# Fitting a two-helix minibinder to UPF0122 protein PPSC2_09710

A phenylalanine stands out among the leucines and polar side chains of this largely helical site on the target, UPF0122 protein PPSC2_09710. The binder has 63 residues and meets it with two helices.

Target sequence: MSQENRLEKTNRINRLFDFYEPLLTEKQQMFLKYYFHDDFSLGEIASEFQISRQAVYEHIKRAEQVLEMYEEKLGLLSKHERRIQDLEELNATLYDAFGKVGKPDKDTLQHVQQIVNRLQEL

Starting binder: MSSSSSSAASEEELEIALSKLAAAISAAMADMDDDDDDGPKSRDEKLDLLKEAFKELERLLRQ

Structure prediction before any mutation:
């Protein structure tokens, strides 16, 4: 796995953790925090919990799978990210519309209305 | 920005701002189908409402 893919996985797990932390056991929360937030090695975590490195790895993978299962069923991160993208598109479209001399044309307002409709369906 | 614990209130404010923007867009688009002879003050007021709805949304996005 490349450094960029590893960083992207860490960022994804941290985002999922922000949404789903209350649904994890305290043990799962601690393993994910040590490994993904605090960058502890498997060996360091193994020493902290007095278990093998392999057991630490299995706990982390299981906790990741639980996060992904909640996202598959609930989609909270996906909905949040789509909302952010739509709001950014809306802001850019309106900024361009009001940056022109005069007033926005009808095609631009229809585009803005379509974006707003998508945001309100969620 | 306030703490993340206030996200639910921010979401309600966002929905209200989006509803106001949708209404202002609809009003502005209806005026485009009408003649500009409806009076410049009424048309300016609808454009001002559209701008205010956008400013409110932009403010919420910066939180």
């Amino acid at each position: 796995m490349s450094q960029e893919n590893r960083l992207e996985k860490t960022n994804r797990i941290n985002r999922l953790f922000d949404f789903y932390e209350p649904l994890l056991t305290e043990k799962q929360q601690m393993f994910l925090k040590y490994y993904f937030h605090d960058d502890f090695s498997l060996g360091e975590i193994a020493s902290e919990f007095q278990i093998s490195r392999q057991a630490v790895y299995e706990h982390i993978k299981r906790a990741e799978q639980v996060l992904e299962m909640y996202e598959e069923k609930l989609g909270l991160l996906s909905k949040h990210e789509r909302r952010i993208q739509d709001l950014e598109e809306l802001n850019a479209t309106l900024y361009d519309a009001f940056g022109k001399v005069g007033k926005p044309d009808k095609d631009t307002l229809q585009h803005v209305q379509q974006i707003v409709n998508r945001l309100q369906e969620l | 920005m306030s703490s993340s614990s206030s996200s639910a209130a921010s979401e309600e404010e966002l929905e209200i701002a989006l509803s106001k923007l949708a209404a202002a867009i609809s009003a502005a688009m209806a005026d485009m189908d009408d003649d500009d002879d409806d009076g410049p003050k009424s048309r300016d007021e609808k454009l001002d409402l559209l701008k205010e709805a956008f400013k409110e949304l932009e403010r919420l996005l910066r939180q």

All structures and effects on binding here are computed, not measured. Each design is compared with the reference, the best binder so far. Substitutions always belong to the binder, and the residues they contact belong to the target.

## L47I/F54L

In helix 2, Leu47 rests on Lys103, and Phe54 on Asn91, Leu94 and Phe98. What happens with L47I/F54L?

Result: Predicted affinity decreases, and the binder cannot be placed reliably. Leucine may cover too little of the ring's patch, though neither substitution is isolated.

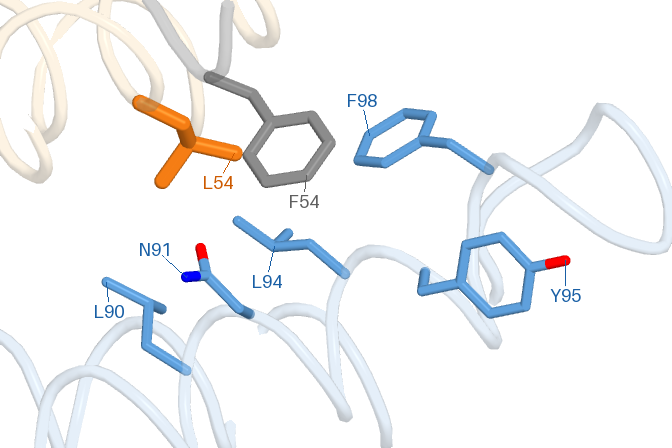
F54L near target Asn91, Leu94 and Phe98, with the old side chain gray, the new one orange and the target's residues blue. Throughout, dashed lines are the polar contacts of just the one model drawn; only those that persist from model to model count as bonds in the text.

## L18V/L50K

Leu18 in helix 1 lies against Leu119 and Gln120, and Leu50 in helix 2 against Phe98. How does L18V/L50K fare?

Result: The modelled interaction gets weaker, with no dependable pose. Valine's shorter reach or lysine's charge could each spoil a nonpolar contact.

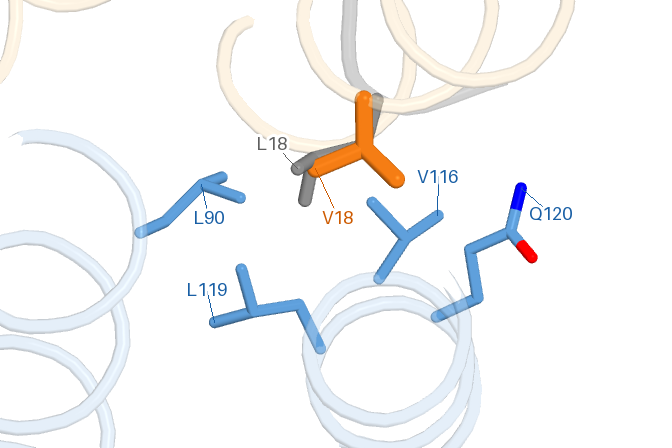
L18V near target Leu119 and Gln120.

## A22V

Ala22 in helix 1 only grazes Val116 and Gln120. What does A22V do?

Result: It is predicted to weaken binding and leaves the pose uncertain. There may be too little room for a branched side chain.

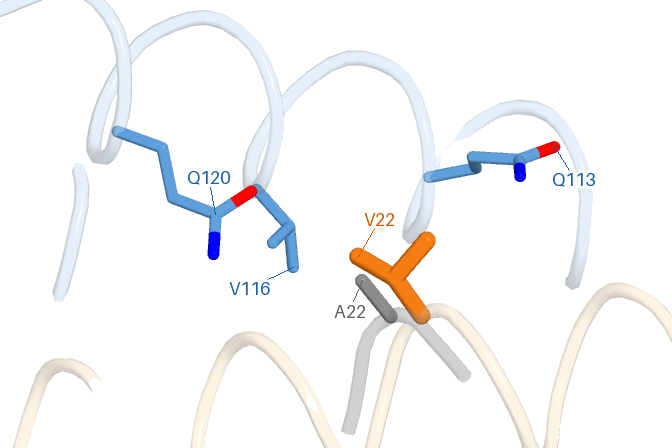
A22V near target Val116 and Gln120.

## E11A/E58P

Glu11 in helix 1 forms a salt bridge with Arg83, while Glu58 in helix 2 brushes Asn91. What follows from E11A/E58P?

Result: Predicted binding is reduced, and no clear pose emerges. Proline may disrupt helix 2, but the removed charge cannot be assessed separately.

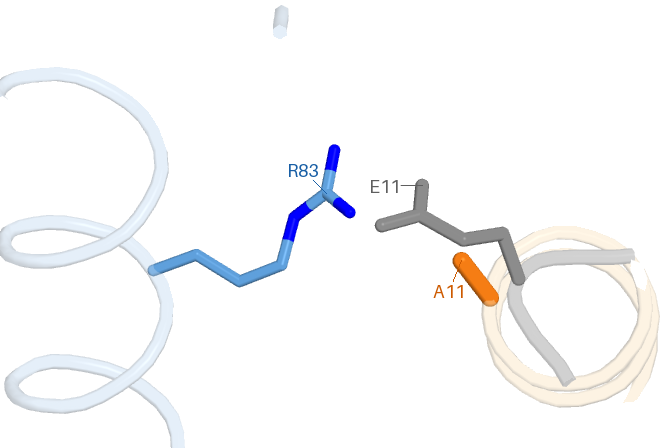
E11A, overlaid on the earlier pose, near target Arg83.

## S19Q/F54D

Ser19 in helix 1 hydrogen-bonds to Gln120, and Phe54 covers Asn91, Leu94 and Phe98. What about S19Q/F54D?

Result: Predicted affinity decreases, with the binder's placement in doubt. A carboxylate on a mostly nonpolar patch is the likelier cause, although Gln19 may contribute.

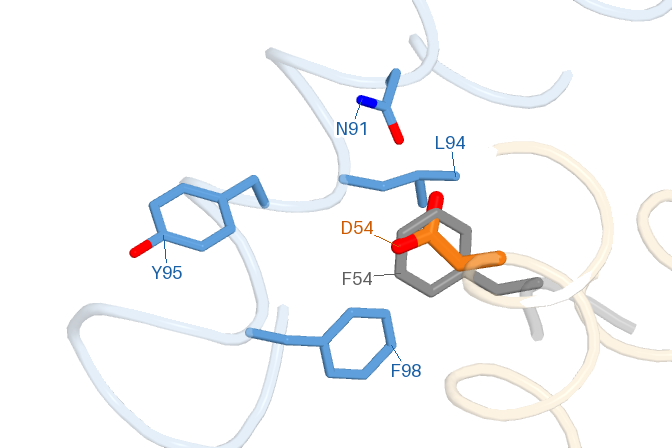
F54D near target Asn91, Leu94 and Phe98.

## L14A

Leu14 in helix 1 sits against Leu87. How does L14A compare?

Result: The modelled interaction gets weaker and has no trustworthy pose. A methyl group probably cannot reach far enough to cover Leu87.

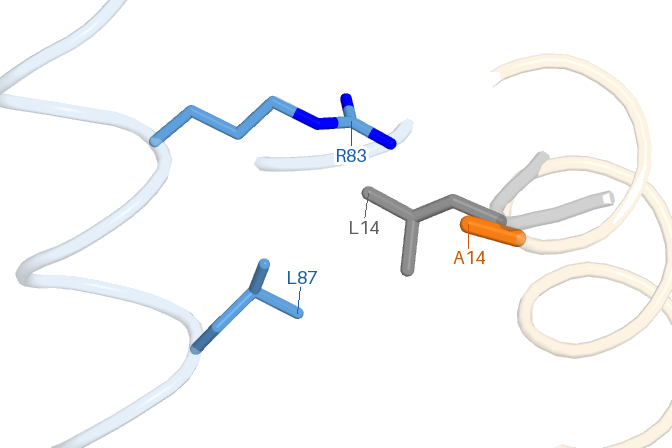
L14A near target Arg83 and Leu87.

## M29I

Met29 in helix 1 leans on Leu109 and Gln110. What changes with M29I?

Result: Predicted affinity increases greatly, and this design becomes the reference. Ile29 keeps both contacts and adds Gln113. A nonpolar side chain less flexible than methionine may pack here at lower cost.

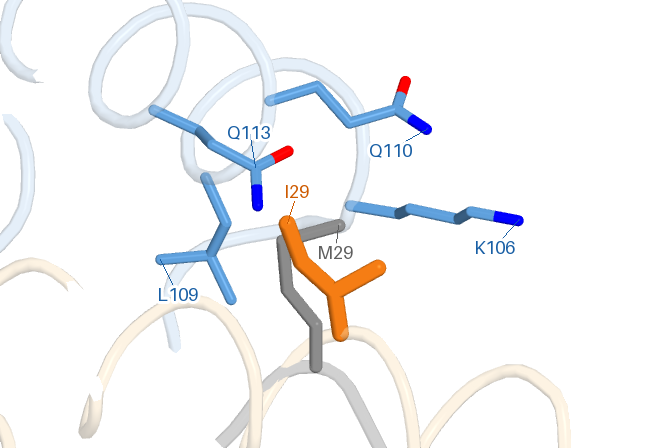
M29I near target Leu109, Gln110 and Gln113.

## F54W

In the new reference, Phe54 contacts Leu94, Tyr95 and Phe98. How does the site respond to F54W?

Result: Predicted binding is improved, so Trp54 is carried forward. It keeps those contacts and hydrogen-bonds to Asn91, suggesting that an indole suits a nonpolar patch with a polar rim. The gain comes despite lost packing of Leu14 on Leu87, Leu57 on Leu90 and Leu61 on Asn91.

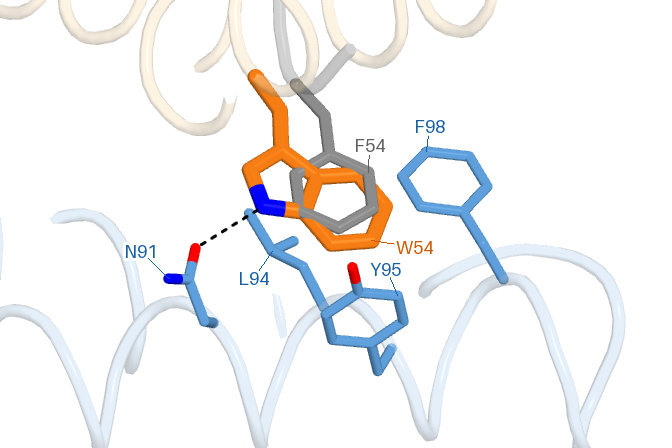
F54W near target Asn91, Leu94, Tyr95 and Phe98.

## E15Q/L47I

Glu15 in helix 1 pairs with Arg83, and Leu47 lies on the loop residues Lys103 and Pro104. What comes of E15Q/L47I?

Result: Predicted binding is essentially unchanged, and the reference stays. Gln15 only skims Arg83, Leu119 and Gln120, while Ile47 trades Lys103 for Phe98. The salt bridge seems dispensable, unless the effects cancel.

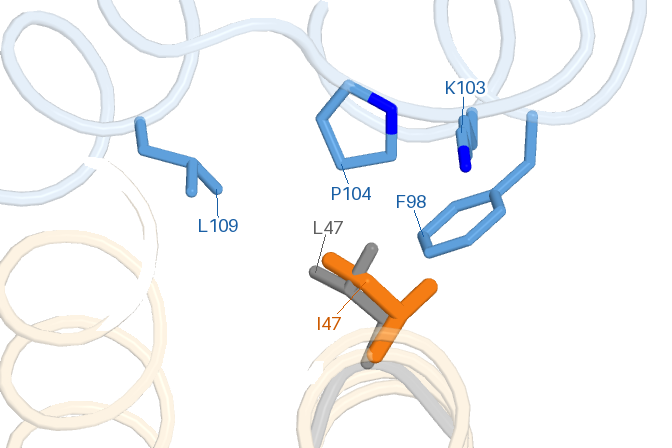
L47I near target Phe98, Lys103 and Pro104.

## L21F

Leu21 in helix 1 touches Leu90 and Val116. What is the effect of L21F?

Result: Predicted affinity decreases. Phe21 adds Leu94 and Val112, but Ser19 loses its hydrogen bond to Gln120 and Leu47 leaves Pro104. The ring may push the binder out of its best fit.

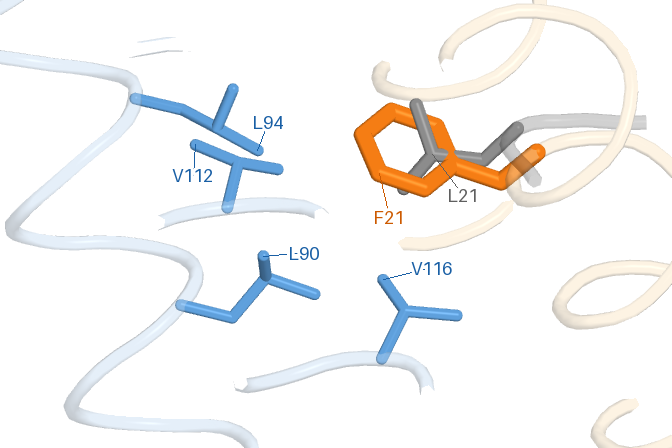
L21F near target Leu90, Leu94, Val112 and Val116.

## L47Q

Leu47 still rests against Lys103 and Pro104. Where does L47Q lead?

Result: The modelled interaction stays about as strong, and Leu47 is retained. Glutamine makes the same contacts, so this loop apparently accepts a polar neighbor.

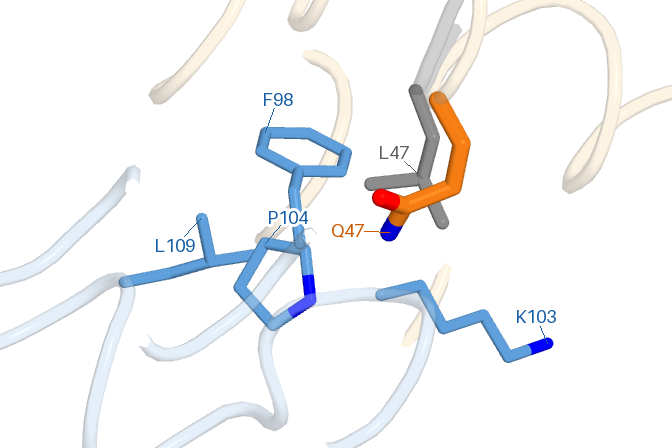
L47Q near target Lys103 and Pro104.

## I29F/L61V

Ile29 meets Leu109, Gln110 and Gln113, and Leu61 in helix 2 meets Leu87. How does I29F/L61V perform?

Result: Predicted affinity holds roughly level, leaving the reference in place. Phe29 exchanges Gln113 for Lys106, Val61 still reaches Leu87, and Ser19's hydrogen bond disappears. Both positions seem to accept other nonpolar shapes.

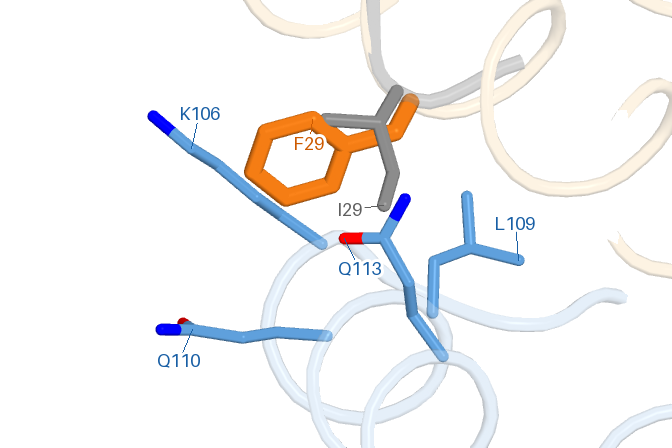
I29F near target Lys106, Leu109, Gln110 and Gln113.

## L18P

Leu18 lies alongside Leu119 and Gln120. What does L18P bring?

Result: Predicted binding is sharply reduced, without a credible pose. Proline lacks the backbone NH for a helical hydrogen bond, so it probably distorts helix 1 as well as removing leucine's packing.

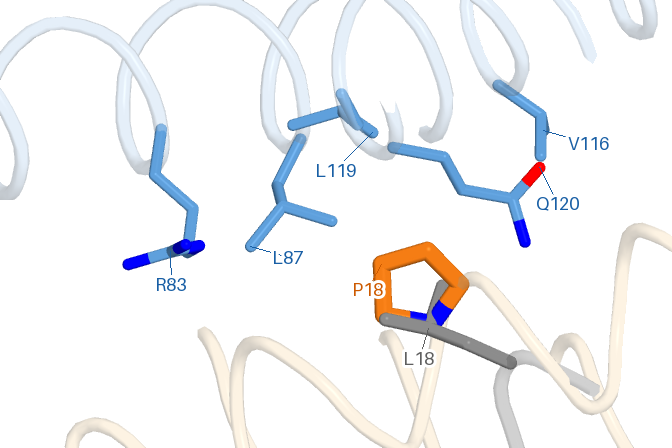
L18P near target Leu119 and Gln120.

## E11S/I25L

In helix 1, Glu11 pairs with Arg83, and Ile25 contacts Leu109, Val112 and Gln113. How does E11S/I25L turn out?

Result: Predicted binding is about the same, so neither substitution is kept. Ser11 has no lasting contact, while Leu25 keeps isoleucine's partners. Leu21 gains Leu94, Leu50 gains Leu109, and Ser19 loses its hydrogen bond. The salt bridge looks optional, though the new packing may compensate.

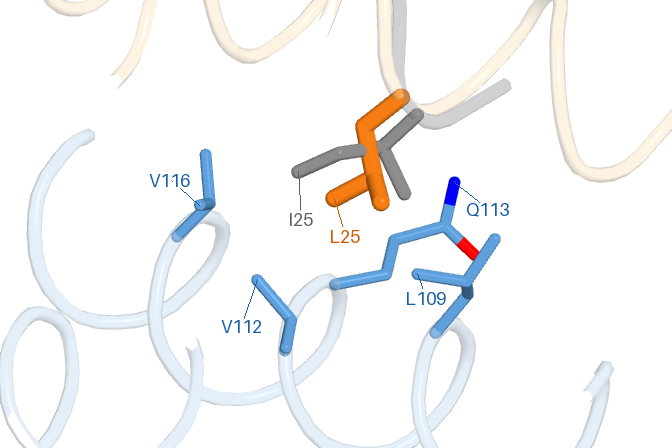
I25L near target Leu109, Val112 and Gln113.

## L14Y/R43K

Leu14 now just grazes Arg83, and Arg43 in helix 2 has no persistent contact. What happens with L14Y/R43K?

Result: The modelled interaction gets stronger, and both substitutions enter the reference. Tyr14 packs against Arg83 and Leu87, Leu18 gains Val116, and Ser19's hydrogen bond is lost. Lys43 makes no lasting contact, so the ring's reach is the likelier explanation, but it is not tested alone.

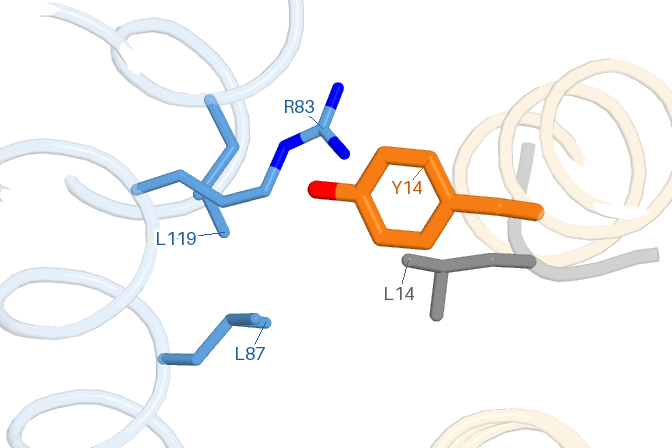
L14Y near target Arg83 and Leu87.

## I25Y/S26H

Ile25 sits on Val112 and Gln113, and neighboring Ser26 hydrogen-bonds to Gln113. How does the interface respond to I25Y/S26H?

Result: Predicted affinity decreases steeply, and the pose becomes unreliable. Either ring, or both, may crowd the target helix.

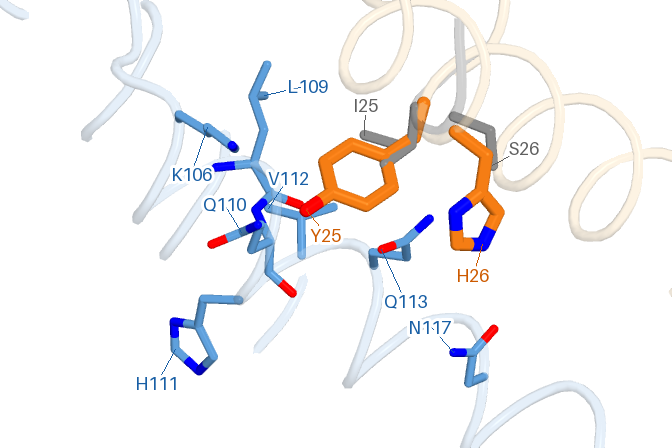
I25Y/S26H, overlaid on the earlier pose, near target Leu109, Val112 and Gln113.

## S7P

Ser7, at the start of helix 1, has no regular partner on the target. What does S7P do?

Result: Predicted binding is practically unchanged, and the reference stands. Pro7 also stays clear of the target, and proline is generally easier to accommodate where a helix begins.

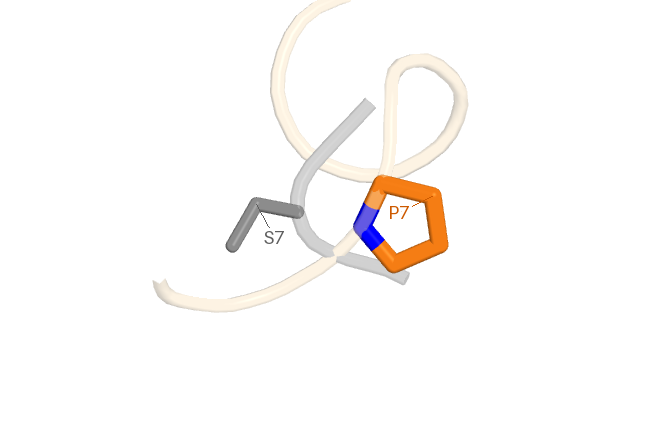
S7P, with no target residue close enough to draw.

## L50E

Leu50 lies against Phe98. What follows from L50E?

Result: This substitution is predicted to weaken binding severely. Glu50 still touches Phe98, and Trp54 adds Gly99, so the contacts alone do not explain the drop. Burying a charge beside the ring is probably costly, consistent with the earlier design containing Lys50.

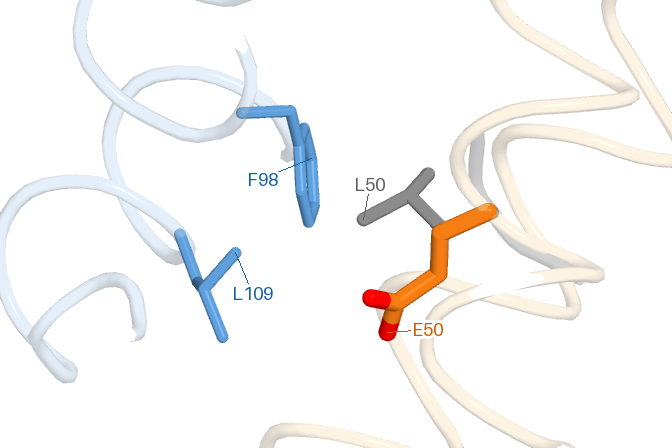
L50E near target Phe98 and Leu109.

## E15R/A22G

In this reference, Glu15 has no stable contact, and Ala22 brushes Val116 and Gln120. How does E15R/A22G compare?

Result: Predicted affinity barely moves, and the reference is kept. Arg15 hydrogen-bonds to the backbone of Leu119, Gln120 and Leu122 but approaches the like charge of Arg83, which may offset that benefit. Gly22 only grazes Val116.

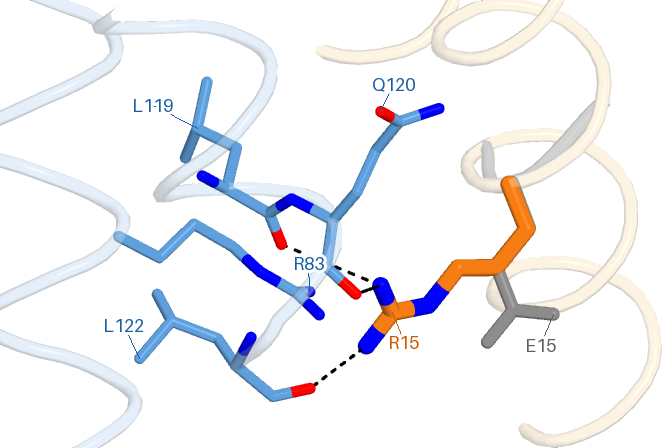
E15R near target Arg83, Leu119, Gln120 and Leu122.

## The best design

The best design carries L14Y/M29I/R43K/F54W. Its predicted binding is far stronger than the starting binder's, and its interface is modelled with confidence.

Final binder: MSSSSSSAASEEEYEIALSKLAAAISAAIADMDDDDDDGPKSKDEKLDLLKEAWKELERLLRQ

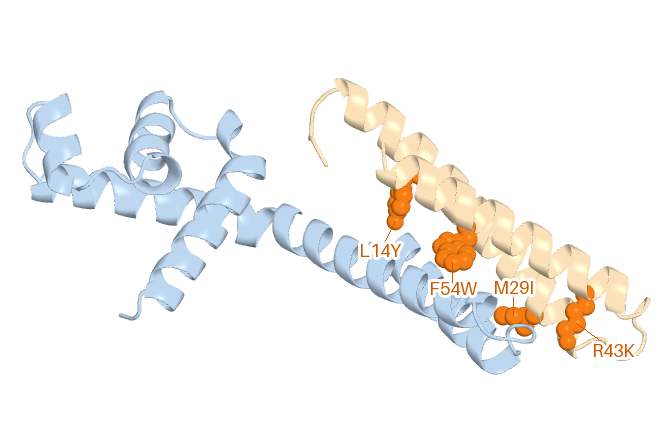
The whole final complex, with the target pale blue, the binder pale orange and the side chains that differ from the start as orange spheres.

## What this target wants

On binder helix 1, the predictions favor a largely nonpolar stripe: tyrosine at 14 against target Arg83 and Leu87, leucines at 18 and 21 against Val116, isoleucine or leucine at 25 against Val112, and isoleucine over methionine at 29 against Leu109. Position 22 does best kept small.

On binder helix 2, they favor leucine at 50 and tryptophan at 54, both against target Phe98, with the indole also hydrogen-bonding to Asn91. Binder positions 11, 15 and 47 appear more tolerant. The final model also pairs binder Ser26, Asp33 and Asp44 with target Gln113, Lys106 and Lys103, respectively, though no design isolates their value.

The predictions argue against charge beside target Phe98, proline within the binder's helices, alanine at 14, phenylalanine at 21 and paired rings at 25 and 26. They reward side chains that fit the space available, since added contacts alone do not ensure stronger predicted binding.